# Editing an antibody Fv against an Arm DNA-binding domain

An arginine on a short helix near the target's N-terminus stood out at this site, surrounded by antibody aspartates and leucines. The target was an Arm DNA-binding domain-containing protein from Enterobacterales, possibly a single domain of it. All structures and outcomes here were computed, so every statement about binding is a prediction and none is a measurement.

Target sequence: MKLNARQVETAKPKDKPYKLADGGGMYLEVFPNGTKSWRMKYRIAGKEKRVVFGVYPTITLADARSKRDDAKKLLVNGVDPSAFKGNDSNL

Starting antibody Fv: VH: QVQLQQWGAGLLKPSETLSLTCAVYGGSSSRYVSSWIRQPPGKGLEWIGEIDHSGSTDYNPSLKSRVTISVDTSKNQFSLKLSSVTAADTAVYYCARLPLGGPPFDDRNWGQGTLVTVSS VL: DVVMTQSPLSLPVTPGEPASISCRSSQSLEEFQPNALFDWYLQKPGQSPQLLIYLVDNRASGVPDRFSGSGSGTDFTLKISRVEAEDVGVYYCMQDSFEHYTFGQGTKVEIK

Backbone model:
Amino acid sequence: MKLNARQVETAKPKDKPYKLADGGGMYLEVFPNGTKSWRMKYRIAGKEKRVVFGVYPTITLADARSKRDDAKKLLVNGVDPSAFKGNDSNL
Amino acid sequence: QVQLQQWGAGLLKPSETLSLTCAVYGGSSSRYVSSWIRQPPGKGLEWIGEIDHSGSTDYNPSLKSRVTISVDTSKNQFSLKLSSVTAADTAVYYCARLPLGGPPFDDRNWGQGTLVTVSS
Amino acid sequence: DVVMTQSPLSLPVTPGEPASISCRSSQSLEEFQPNALFDWYLQKPGQSPQLLIYLVDNRASGVPDRFSGSGSGTDFTLKISRVEAEDVGVYYCMQDSFEHYTFGQGTKVEIK
């Protein structure tokens, strides 16, 4: 299921972190302190890994989707998206 | 506070493209959702689609192949295009703006409505 | 798509009496998130829809306290404690707890 902007904005914290999926392995993780973090779960070289794209609202739903698409392009070429963490010029 | 004013051609022939524009006045939120909703005469409300402040769009699946919603952020305006219209597209069309993350919270504001008639 | 079913569709009322409108969703509005994104709108004759209640039970700015909302999951209710002549119009429920918004079919409230 894909998220809409109102879902992202109004997601309330719970006692434990929880995830709201947007597809393609990307989700918003909502932490008890109210932090909303964009993350993507993926596989590379037979290993399951995760990458953090940033925090809502600084990183919007559209921004996160763009980062997901970029990460998928890297994966097609066998490049680990987490290796580019910190080199993203669009920070 | 937030006021929406909409405009566009109200009379179309079949196969033409419906084109409406909505201007938003007031409000200070940097995060928001802009949407289009329509209401055939004497009938209920139907969501057409939306575009958020970051440019992400989402459309009603029954209309998706014919709908484009776009923004002009410099003018605080957003628009609807609906291609290949038929008589079934005759309705009052409303724009709406939902501010996110600031007061007034979740207070969706609607434009005045534009009757669009598709004639034969 | 999530179907929103309102009951009744026509509600003749006498001023001063209470009124109640039910809205039921085909799927729980809390299935994938902890809160229901559920609103009530009033469309007075000849006007655009206006927000009445947001997020189940919060009155919009300027809405009298005779209006209240409640519910969870699949079942939601709008109550008017004492109907006034100005309350006539069509009431719509709406959900955007899923990818696409959907509206109920409307409840026409009119004076007997």
């Amino acid at each position: 299921m894909k998220l809409n902007a109102r879902q992202v904005e109004t997601a309330k914290p719970k006692d434990k972190p929880y995830k709201l999926a947007d597809g393609g392995g990307m989700y918003l993780e909502v932490f008890p302190n109210g932090t909303k973090s964009w993350r993507m779960k993926y596989r590379i070289a037979g290993k399951e890994k995760r990458v953090v794209f940033g925090v809502y609202p600084t990183i919007t739903l559209a921004d996160a989707r763009s980062k997901r698409d970029d990460a998928k392009k890297l994966l097609v070429n066998g490049v680990d998206p987490s290796a580019f963490k910190g080199n993203d010029s669009n920070l | 506070q937030v006021q929406l004013q909409q405009w566009g051609a109200g009379l179309l022939k079949p196969s033409e493209t419906l084109s409406l524009t909505c201007a938003v006045y007031g409000g200070s939120s940097s995060r928001y959702v802009s949407s289009w909703i329509r209401q055939p005469p004497g009938k209920g409300l139907e969501w057409i689609g939306e575009i958020d402040h970051s440019g992400s769009t989402d459309y009603n699946p029954s209309l998706k192949s014919r709908v484009t919603i776009s923004v002009d952020t410099s003018k605080n305006q957003f628009s609807l295009k609906l291609s290949s219209v038929t008589a079934a597209d005759t309705a009052v069309y409303y724009c709406a703006r939902l501010p996110l993350g600031g007061p007034p919270f979740d207070d969706r504001n609607w434009g005045q409505g534009t009757l669009v008639t598709v004639s034969s | 798509d999530v179907v929103m079913t309102q009951s009744p569709l026509s509600l003749p009322v006498t001023p001063g009496e209470p009124a109640s409108i039910s809205c039921r969703s085909s799927q729980s509005l809390e299935e994938f998130q902890p809160n229901a994104l559920f609103d009530w709108y009033l469309q007075k004759p000849g006007q655009s829809p206006q927000l009445l209640i947001y997020l189940v039970d919060n009155r919009a700015s300027g809405v009298p306290d005779r209006f209240s909302g409640s519910g969870s999951g699949t079942d939601f209710t709008l109550k008017i404690s004492r109907v006034e002549a100005e309350d006539v119009g069509v009431y719509y429920c709406m959900q955007d707890s899923f990818e696409h918004y959907t509206f109920g079919q409307g409840t026409k409230v009119e004076i007997k």

Antibody residues carry H: (heavy) or L: (light) and are numbered sequentially along each chain; target residues have no prefix. That arginine, Arg6, began with salt bridges to H:Asp106, L:Asp39 and L:Asp96. Each step was compared with the parent sequence, the best design up to that point.

## Step 1: H:S56I/H:P99S/L:Q33N

H:Ser56 in CDR-H2 hydrogen-bonded to Arg65, H:Pro99 in CDR-H3 had no persistent target contact, and L:Gln33 in CDR-L1 grazed Gln7 and Leu20. With isoleucine, serine and asparagine in their respective places, the modelled interface improved, and this became the parent sequence.

H:Ile56 lay against Leu61, Ala62 and Arg65, while the other two positions kept their marginal roles. Covering that largely nonpolar helical patch may have helped, but the edits came together and none can take the credit alone.

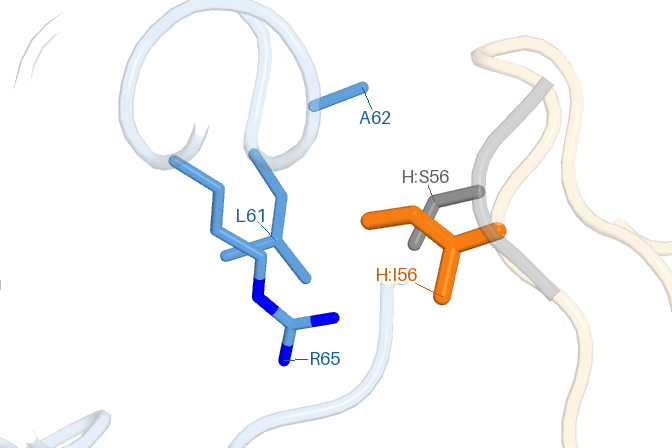
H:S56I beside Leu61, Ala62 and Arg65, with the old side chain gray, the new one orange and target residues blue. Dashes in these pictures mark polar contacts in a single prediction; the text goes by what most predictions agree on, which may be fewer bonds.

## Step 2: H:S54M

H:Ser54 in CDR-H2, which rested against Thr60, became methionine. Predicted binding was weaker, and the edit was dropped. Methionine touched Ala62 instead, and H:Asp52 lost contact with Ala5, suggesting that the longer side chain displaced the loop.

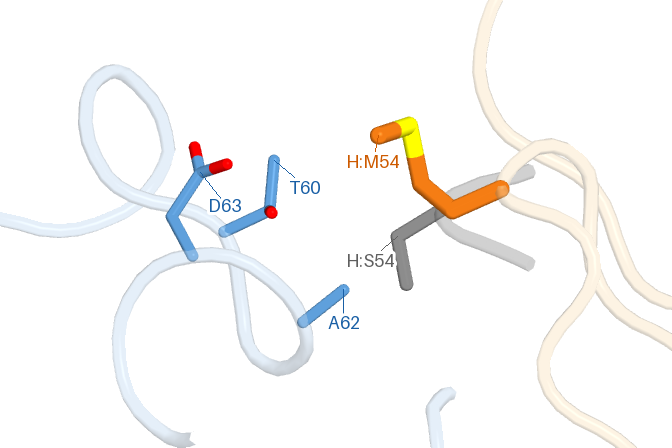
H:S54M with Thr60, Ala62 and Asp63.

## Step 3: H:I56V

Valine shortened H:Ile56, which spanned Leu61, Ala62 and Arg65. The variant ranked about level, so isoleucine stayed. Valine reached only Ala62; the extra reach of isoleucine apparently counted for little.

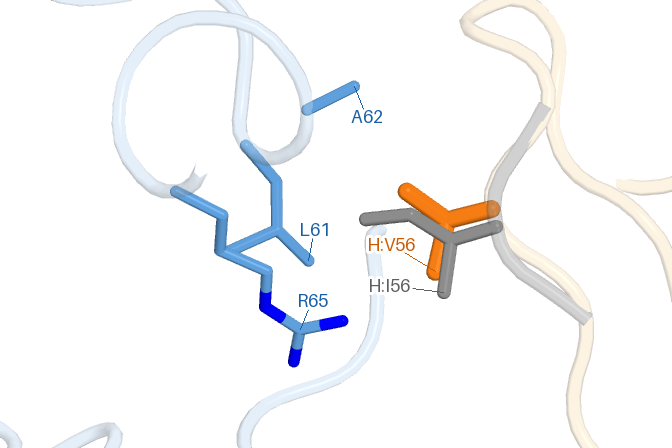
H:I56V with Leu61, Ala62 and Arg65.

## Step 4: L:N33G

L:Asn33, in light contact with Gln7 and Leu20, was replaced by glycine. This came out behind in the prediction and was set aside. Glycine brushed only Leu20, and L:Asn35 lost contact with Lys12. Added flexibility may have loosened CDR-L1.

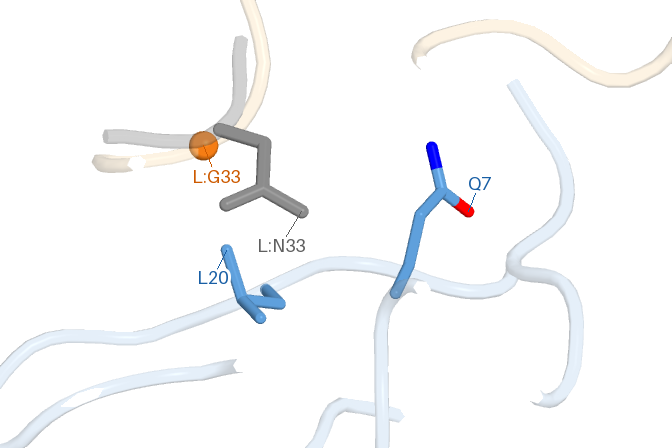
L:N33G near Gln7 and Leu20.

## Step 5: H:G101F

H:Gly101 in CDR-H3, whose backbone hydrogen-bonded to Glu9, became phenylalanine. The modelled interface deteriorated sharply, and glycine was retained. The variant could not be placed reliably on the target. Such a close backbone approach may leave no room for a ring, or require a conformation that favors glycine.

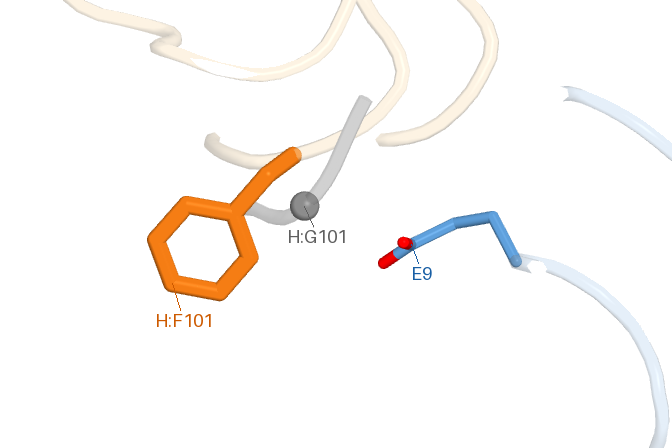
H:G101F beside Glu9.

## Step 6: H:S54H

Histidine replaced H:Ser54 next to Thr60. It made a much poorer predicted binder and was discarded. Histidine still touched Thr60, but H:Asp52 lost Ala5, and H:Ile56 lost Leu61 and Arg65. As with methionine, added bulk seemed to disturb neighboring contacts.

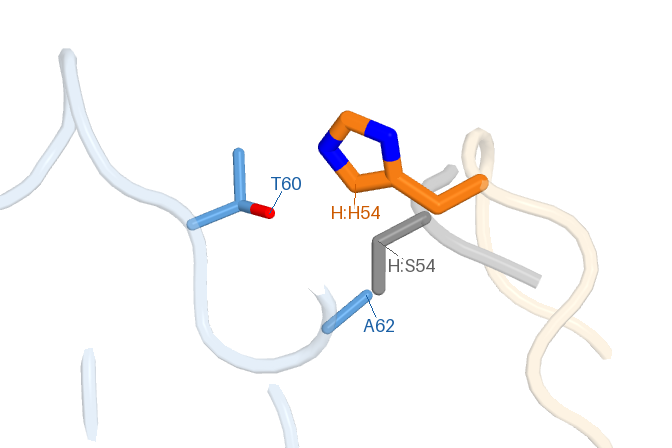
H:S54H with Thr60 and Ala62.

## Step 7: H:L100E

H:Leu100 in CDR-H3 lay across Ala5, Arg6 and Glu9 and was changed to glutamate. The variant ranked far lower and was rejected. No dependable binding pose emerged. The edit probably exchanged useful nonpolar packing for a partly buried negative charge beside Glu9.

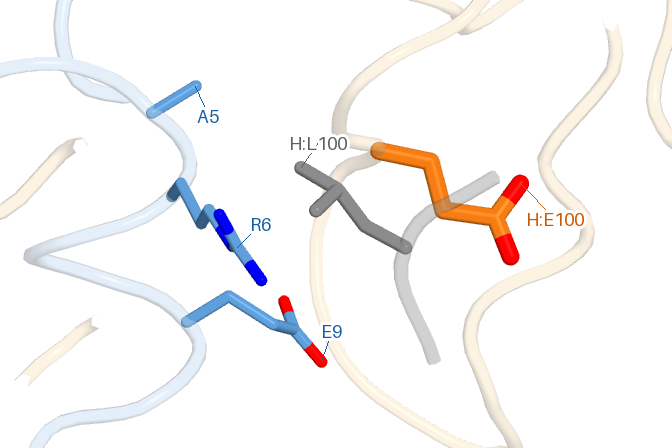
H:L100E overlaid on the parent's pose, with Ala5, Arg6 and Glu9.

## Step 8: L:S97G

L:Ser97 in CDR-L3, whose backbone hydrogen-bonded to Gln7, became glycine. Predicted binding was essentially unchanged, and serine remained. Glycine made the same bond, which needs no side chain.

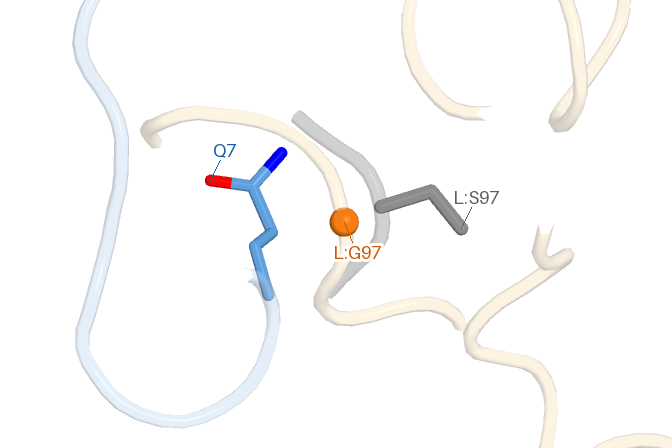
L:S97G beside Gln7.

## Step 9: H:L100D

Aspartate was put in place of H:Leu100, against Ala5, Arg6 and Glu9. Predicted binding was much weaker, so leucine stayed. The complex again had no trustworthy arrangement. Both acids fared badly despite the nearby Arg6, consistent with a spot that prefers a hydrocarbon side chain to a negative charge.

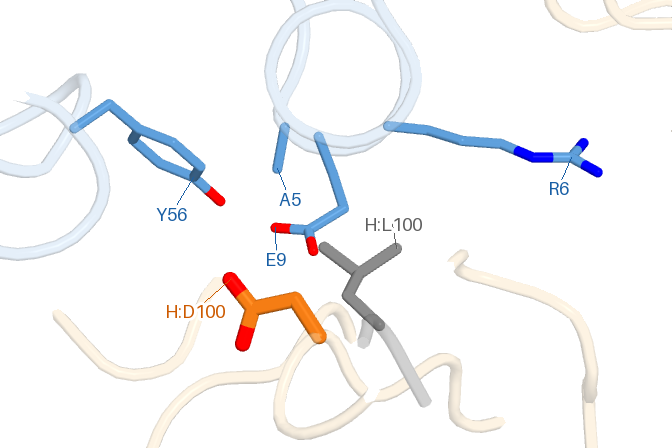
H:L100D overlaid on the parent's pose, with Ala5, Arg6, Glu9 and Tyr56.

## Step 10: H:D52L

H:Asp52 in CDR-H2, in contact with Ala5, became leucine. The design came out far behind in the prediction and was dropped. Its position on the target was uncertain. Leucine might seem a natural partner for alanine, and the contacts do not explain the result; aspartate may fit more compactly or support its own loop.

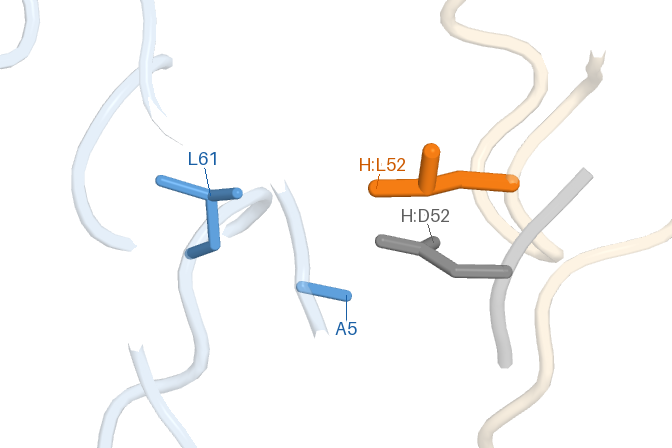
H:D52L with Ala5 and Leu61.

## Step 11: H:S54N/H:L100T/L:F32D

H:Ser54 touched Thr60, H:Leu100 covered Ala5, Arg6 and Glu9, and L:Phe32 in CDR-L1 skimmed Leu20. Changing them to asparagine, threonine and aspartate gave a far poorer predicted binder, and none was kept. No reliable pose was found. Both heavy-chain positions had already proved sensitive, but the loss cannot be assigned to one edit.

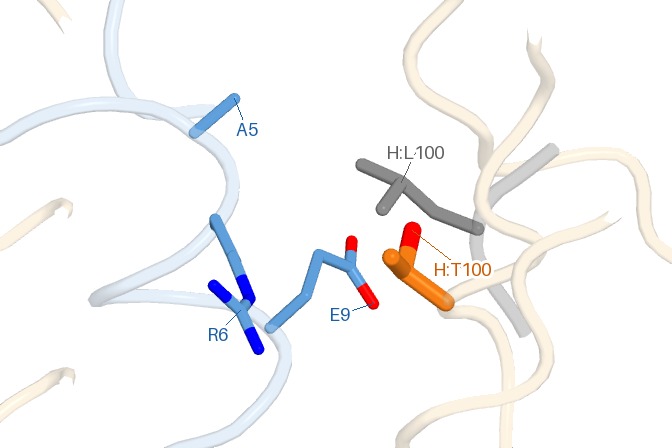
The H:L100T edit with Ala5, Arg6 and Glu9.

## Step 12: L:N35T

L:Asn35 in CDR-L1 hydrogen-bonded to the backbone of Thr10 and lay against Lys12. With threonine there, the ranking hardly moved, and the parent sequence stood. Threonine only brushed Thr10, Ala11 and Lys12, while L:Leu37 gained contact with Thr10. The gains and losses may have cancelled.

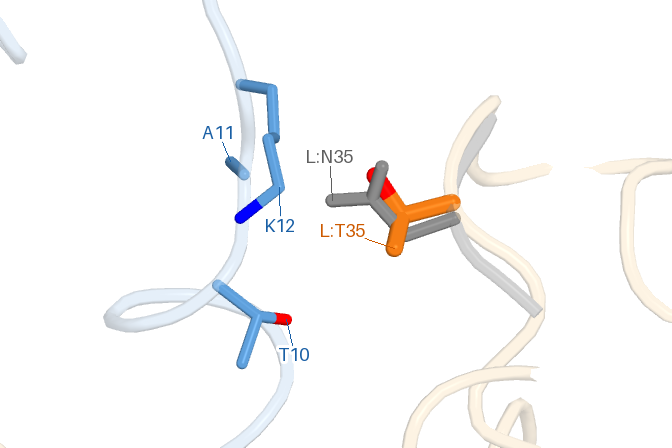
L:N35T with Thr10, Ala11 and Lys12.

## Step 13: H:R31Q/H:V33H/L:D39S

In CDR-H1, H:Arg31 formed a salt bridge with Glu9 and touched Pro57, while H:Val33 grazed Ala5; in CDR-L1, L:Asp39 paired with Arg6. They became glutamine, histidine and serine. The modelled interface deteriorated severely, and the set was discarded.

The antibody had no well-defined placement. Removing charge partners of both Glu9 and Arg6 is a plausible cause, as is crowding near Ala5, but these were not separated.

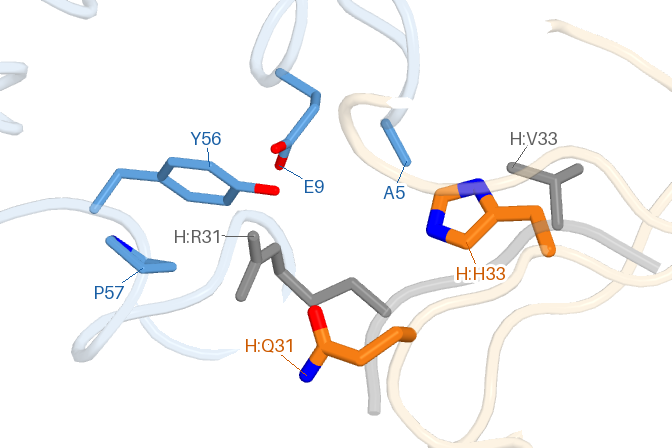
H:R31Q and H:V33H overlaid on the parent's pose, with Ala5, Glu9, Tyr56 and Pro57.

## Step 14: H:D106Y

H:Asp106 in CDR-H3, a salt-bridge partner of Arg6, became tyrosine. The prediction put the variant about even with the parent, so aspartate stayed. Tyrosine lay against Thr10 instead. That contact may have compensated, or the light-chain aspartates may have been enough for Arg6.

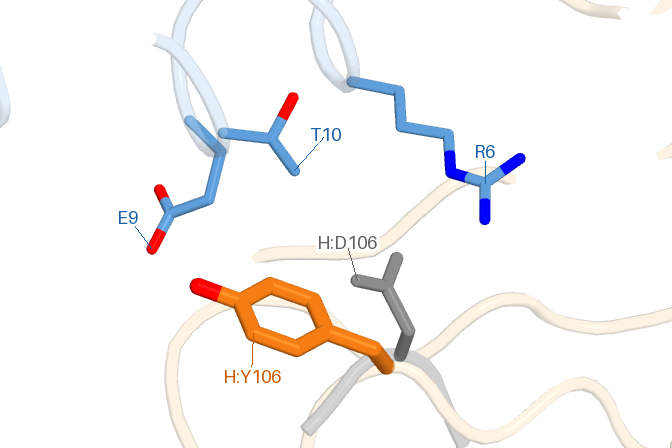
H:D106Y with Arg6, Glu9 and Thr10.

## Step 15: L:P34R

Arginine replaced L:Pro34 in CDR-L1, which sat against Lys14 and Tyr18. Predicted binding was stronger, and the variant became the parent sequence.

L:Arg34 hydrogen-bonded to the backbone of Met1 and leaned on Gln7. Its neighbor L:Asn33 gained contact with Tyr18 and a hydrogen bond to the backbone of Lys19. Removing proline probably let the loop settle against the target's strand, while the long arginine reached the N-terminus.

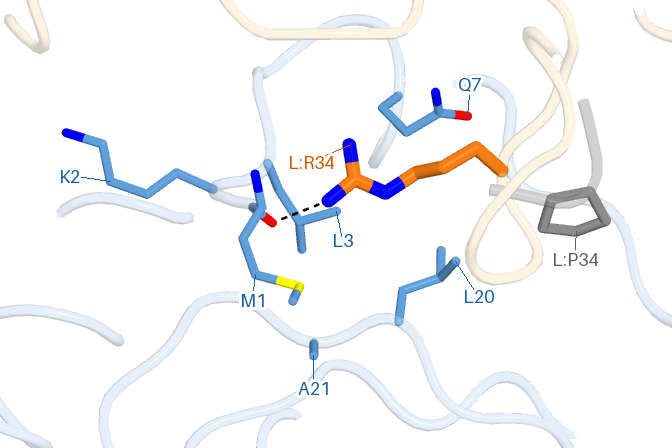
L:P34R, with the old binder overlaid on the new pose, among Met1, Lys2, Leu3, Gln7, Leu20 and Ala21.

## Step 16: L:D39E/L:S97P/L:E99H

L:Asp39 paired with Arg6, the backbone of L:Ser97 bonded to Gln7, and L:Glu99 in CDR-L3 touched Lys2. With glutamate, proline and histidine substituted, the design ranked much lower and was not kept.

It lacked a credible pose. Proline could have distorted the backbone, glutamate could have overreached Arg6, and histidine removed a negative charge near Lys2. Their individual effects remain unknown.

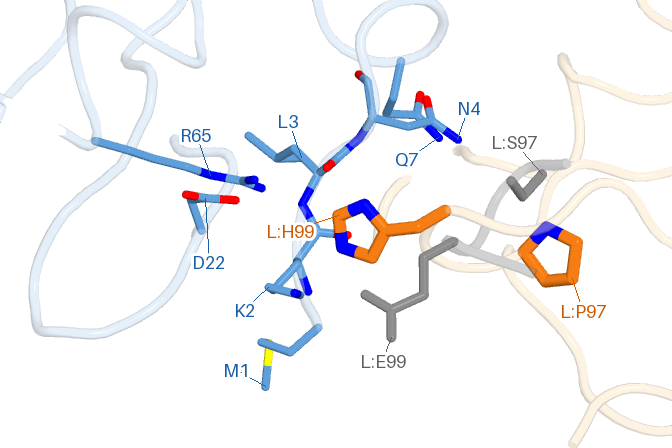
L:E99H and L:S97P overlaid on the parent's pose, with Met1, Lys2, Leu3, Asn4, Gln7, Asp22 and Arg65.

## Step 17: L:N35T

Threonine was tried again, now beside L:Arg34. In this parent, L:Asn35 hydrogen-bonded through its backbone to Gln7 and also bonded to the backbone of Thr10. The variant came out ahead in the prediction and became the parent sequence.

Threonine kept the backbone bond, added a side-chain hydrogen bond to Gln7 and rested against Thr10. The same edit had been neutral in step 12, so L:P34R probably positioned the loop where threonine's hydroxyl could be used.

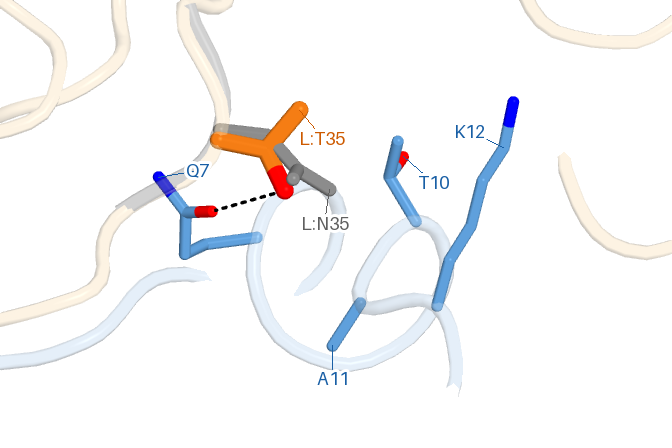
L:N35T with Gln7, Thr10, Ala11 and Lys12.

## Step 18: H:L98F

H:Leu98 in CDR-H3, which lay against Arg6, became phenylalanine. Predicted binding was far weaker, and leucine was retained.

The ring made no lasting target contact, and H:Asp106 lost its salt bridge to Arg6. L:Phe98 gained a backbone bond to Asn4 and L:Glu99 a contact with Lys2, without making up the difference. Since step 14 tolerated losing that salt bridge, disturbed packing around Arg6 is the likelier explanation.

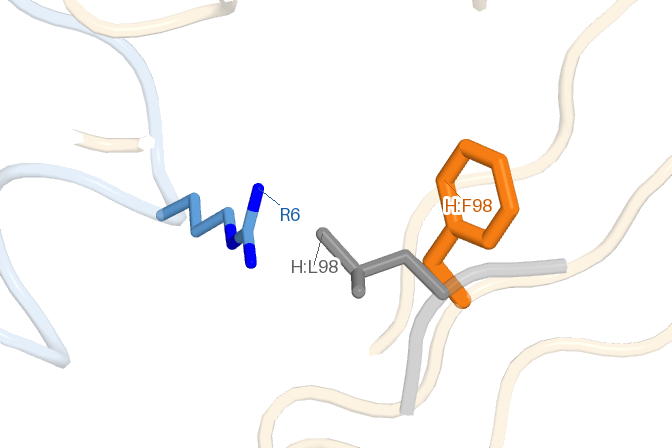
H:L98F beside Arg6.

## The resulting design

The best design came from step 17 and carried H:S56I/H:P99S/L:Q33N/L:P34R/L:N35T. It ranked far higher than the start, with a confidently predicted interface.

Final sequence: VH: QVQLQQWGAGLLKPSETLSLTCAVYGGSSSRYVSSWIRQPPGKGLEWIGEIDHSGITDYNPSLKSRVTISVDTSKNQFSLKLSSVTAADTAVYYCARLSLGGPPFDDRNWGQGTLVTVSS VL: DVVMTQSPLSLPVTPGEPASISCRSSQSLEEFNRTALFDWYLQKPGQSPQLLIYLVDNRASGVPDRFSGSGSGTDFTLKISRVEAEDVGVYYCMQDSFEHYTFGQGTKVEIK

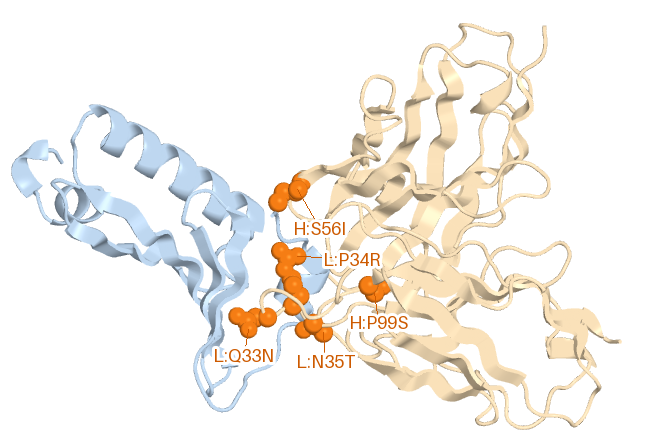
The whole final complex, with the target pale blue, the binder pale orange and side chains that differ from the start as orange spheres.

## What the predictions favor for this target

The helix from Ala5 to Thr10 carried the core of the modelled interface. At Arg6, the predictions favored leucine packing from H:Leu98 and H:Leu100, with salt bridges from L:Asp39 and L:Asp96, although neither aspartate was tested alone. H:Asp106 could give way to tyrosine. Glu9 was met by the backbone of H:Gly101 and the positive charge of H:Arg31, the latter changed only in combination.

In CDR-H2, the preferred pattern was H:Asp52 by Ala5, a small H:Ser54 by Thr60, and isoleucine or valine at H:56 by Ala62. In CDR-L1, it was L:Asn33 along the Tyr18–Lys19 strand, L:Arg34 reaching Met1, Leu3 and Gln7, and, in that setting, L:Thr35 hydrogen-bonding to Gln7. L:97 bonded through its backbone and accepted serine or glycine.

The predictions argued against acids at H:100, phenylalanine at H:98 or H:101, bulky residues at H:54, leucine at H:52 and glycine at L:33. Overall, they favored preserving the close heavy-chain fit around the helix while adding hydrogen bonds from CDR-L1.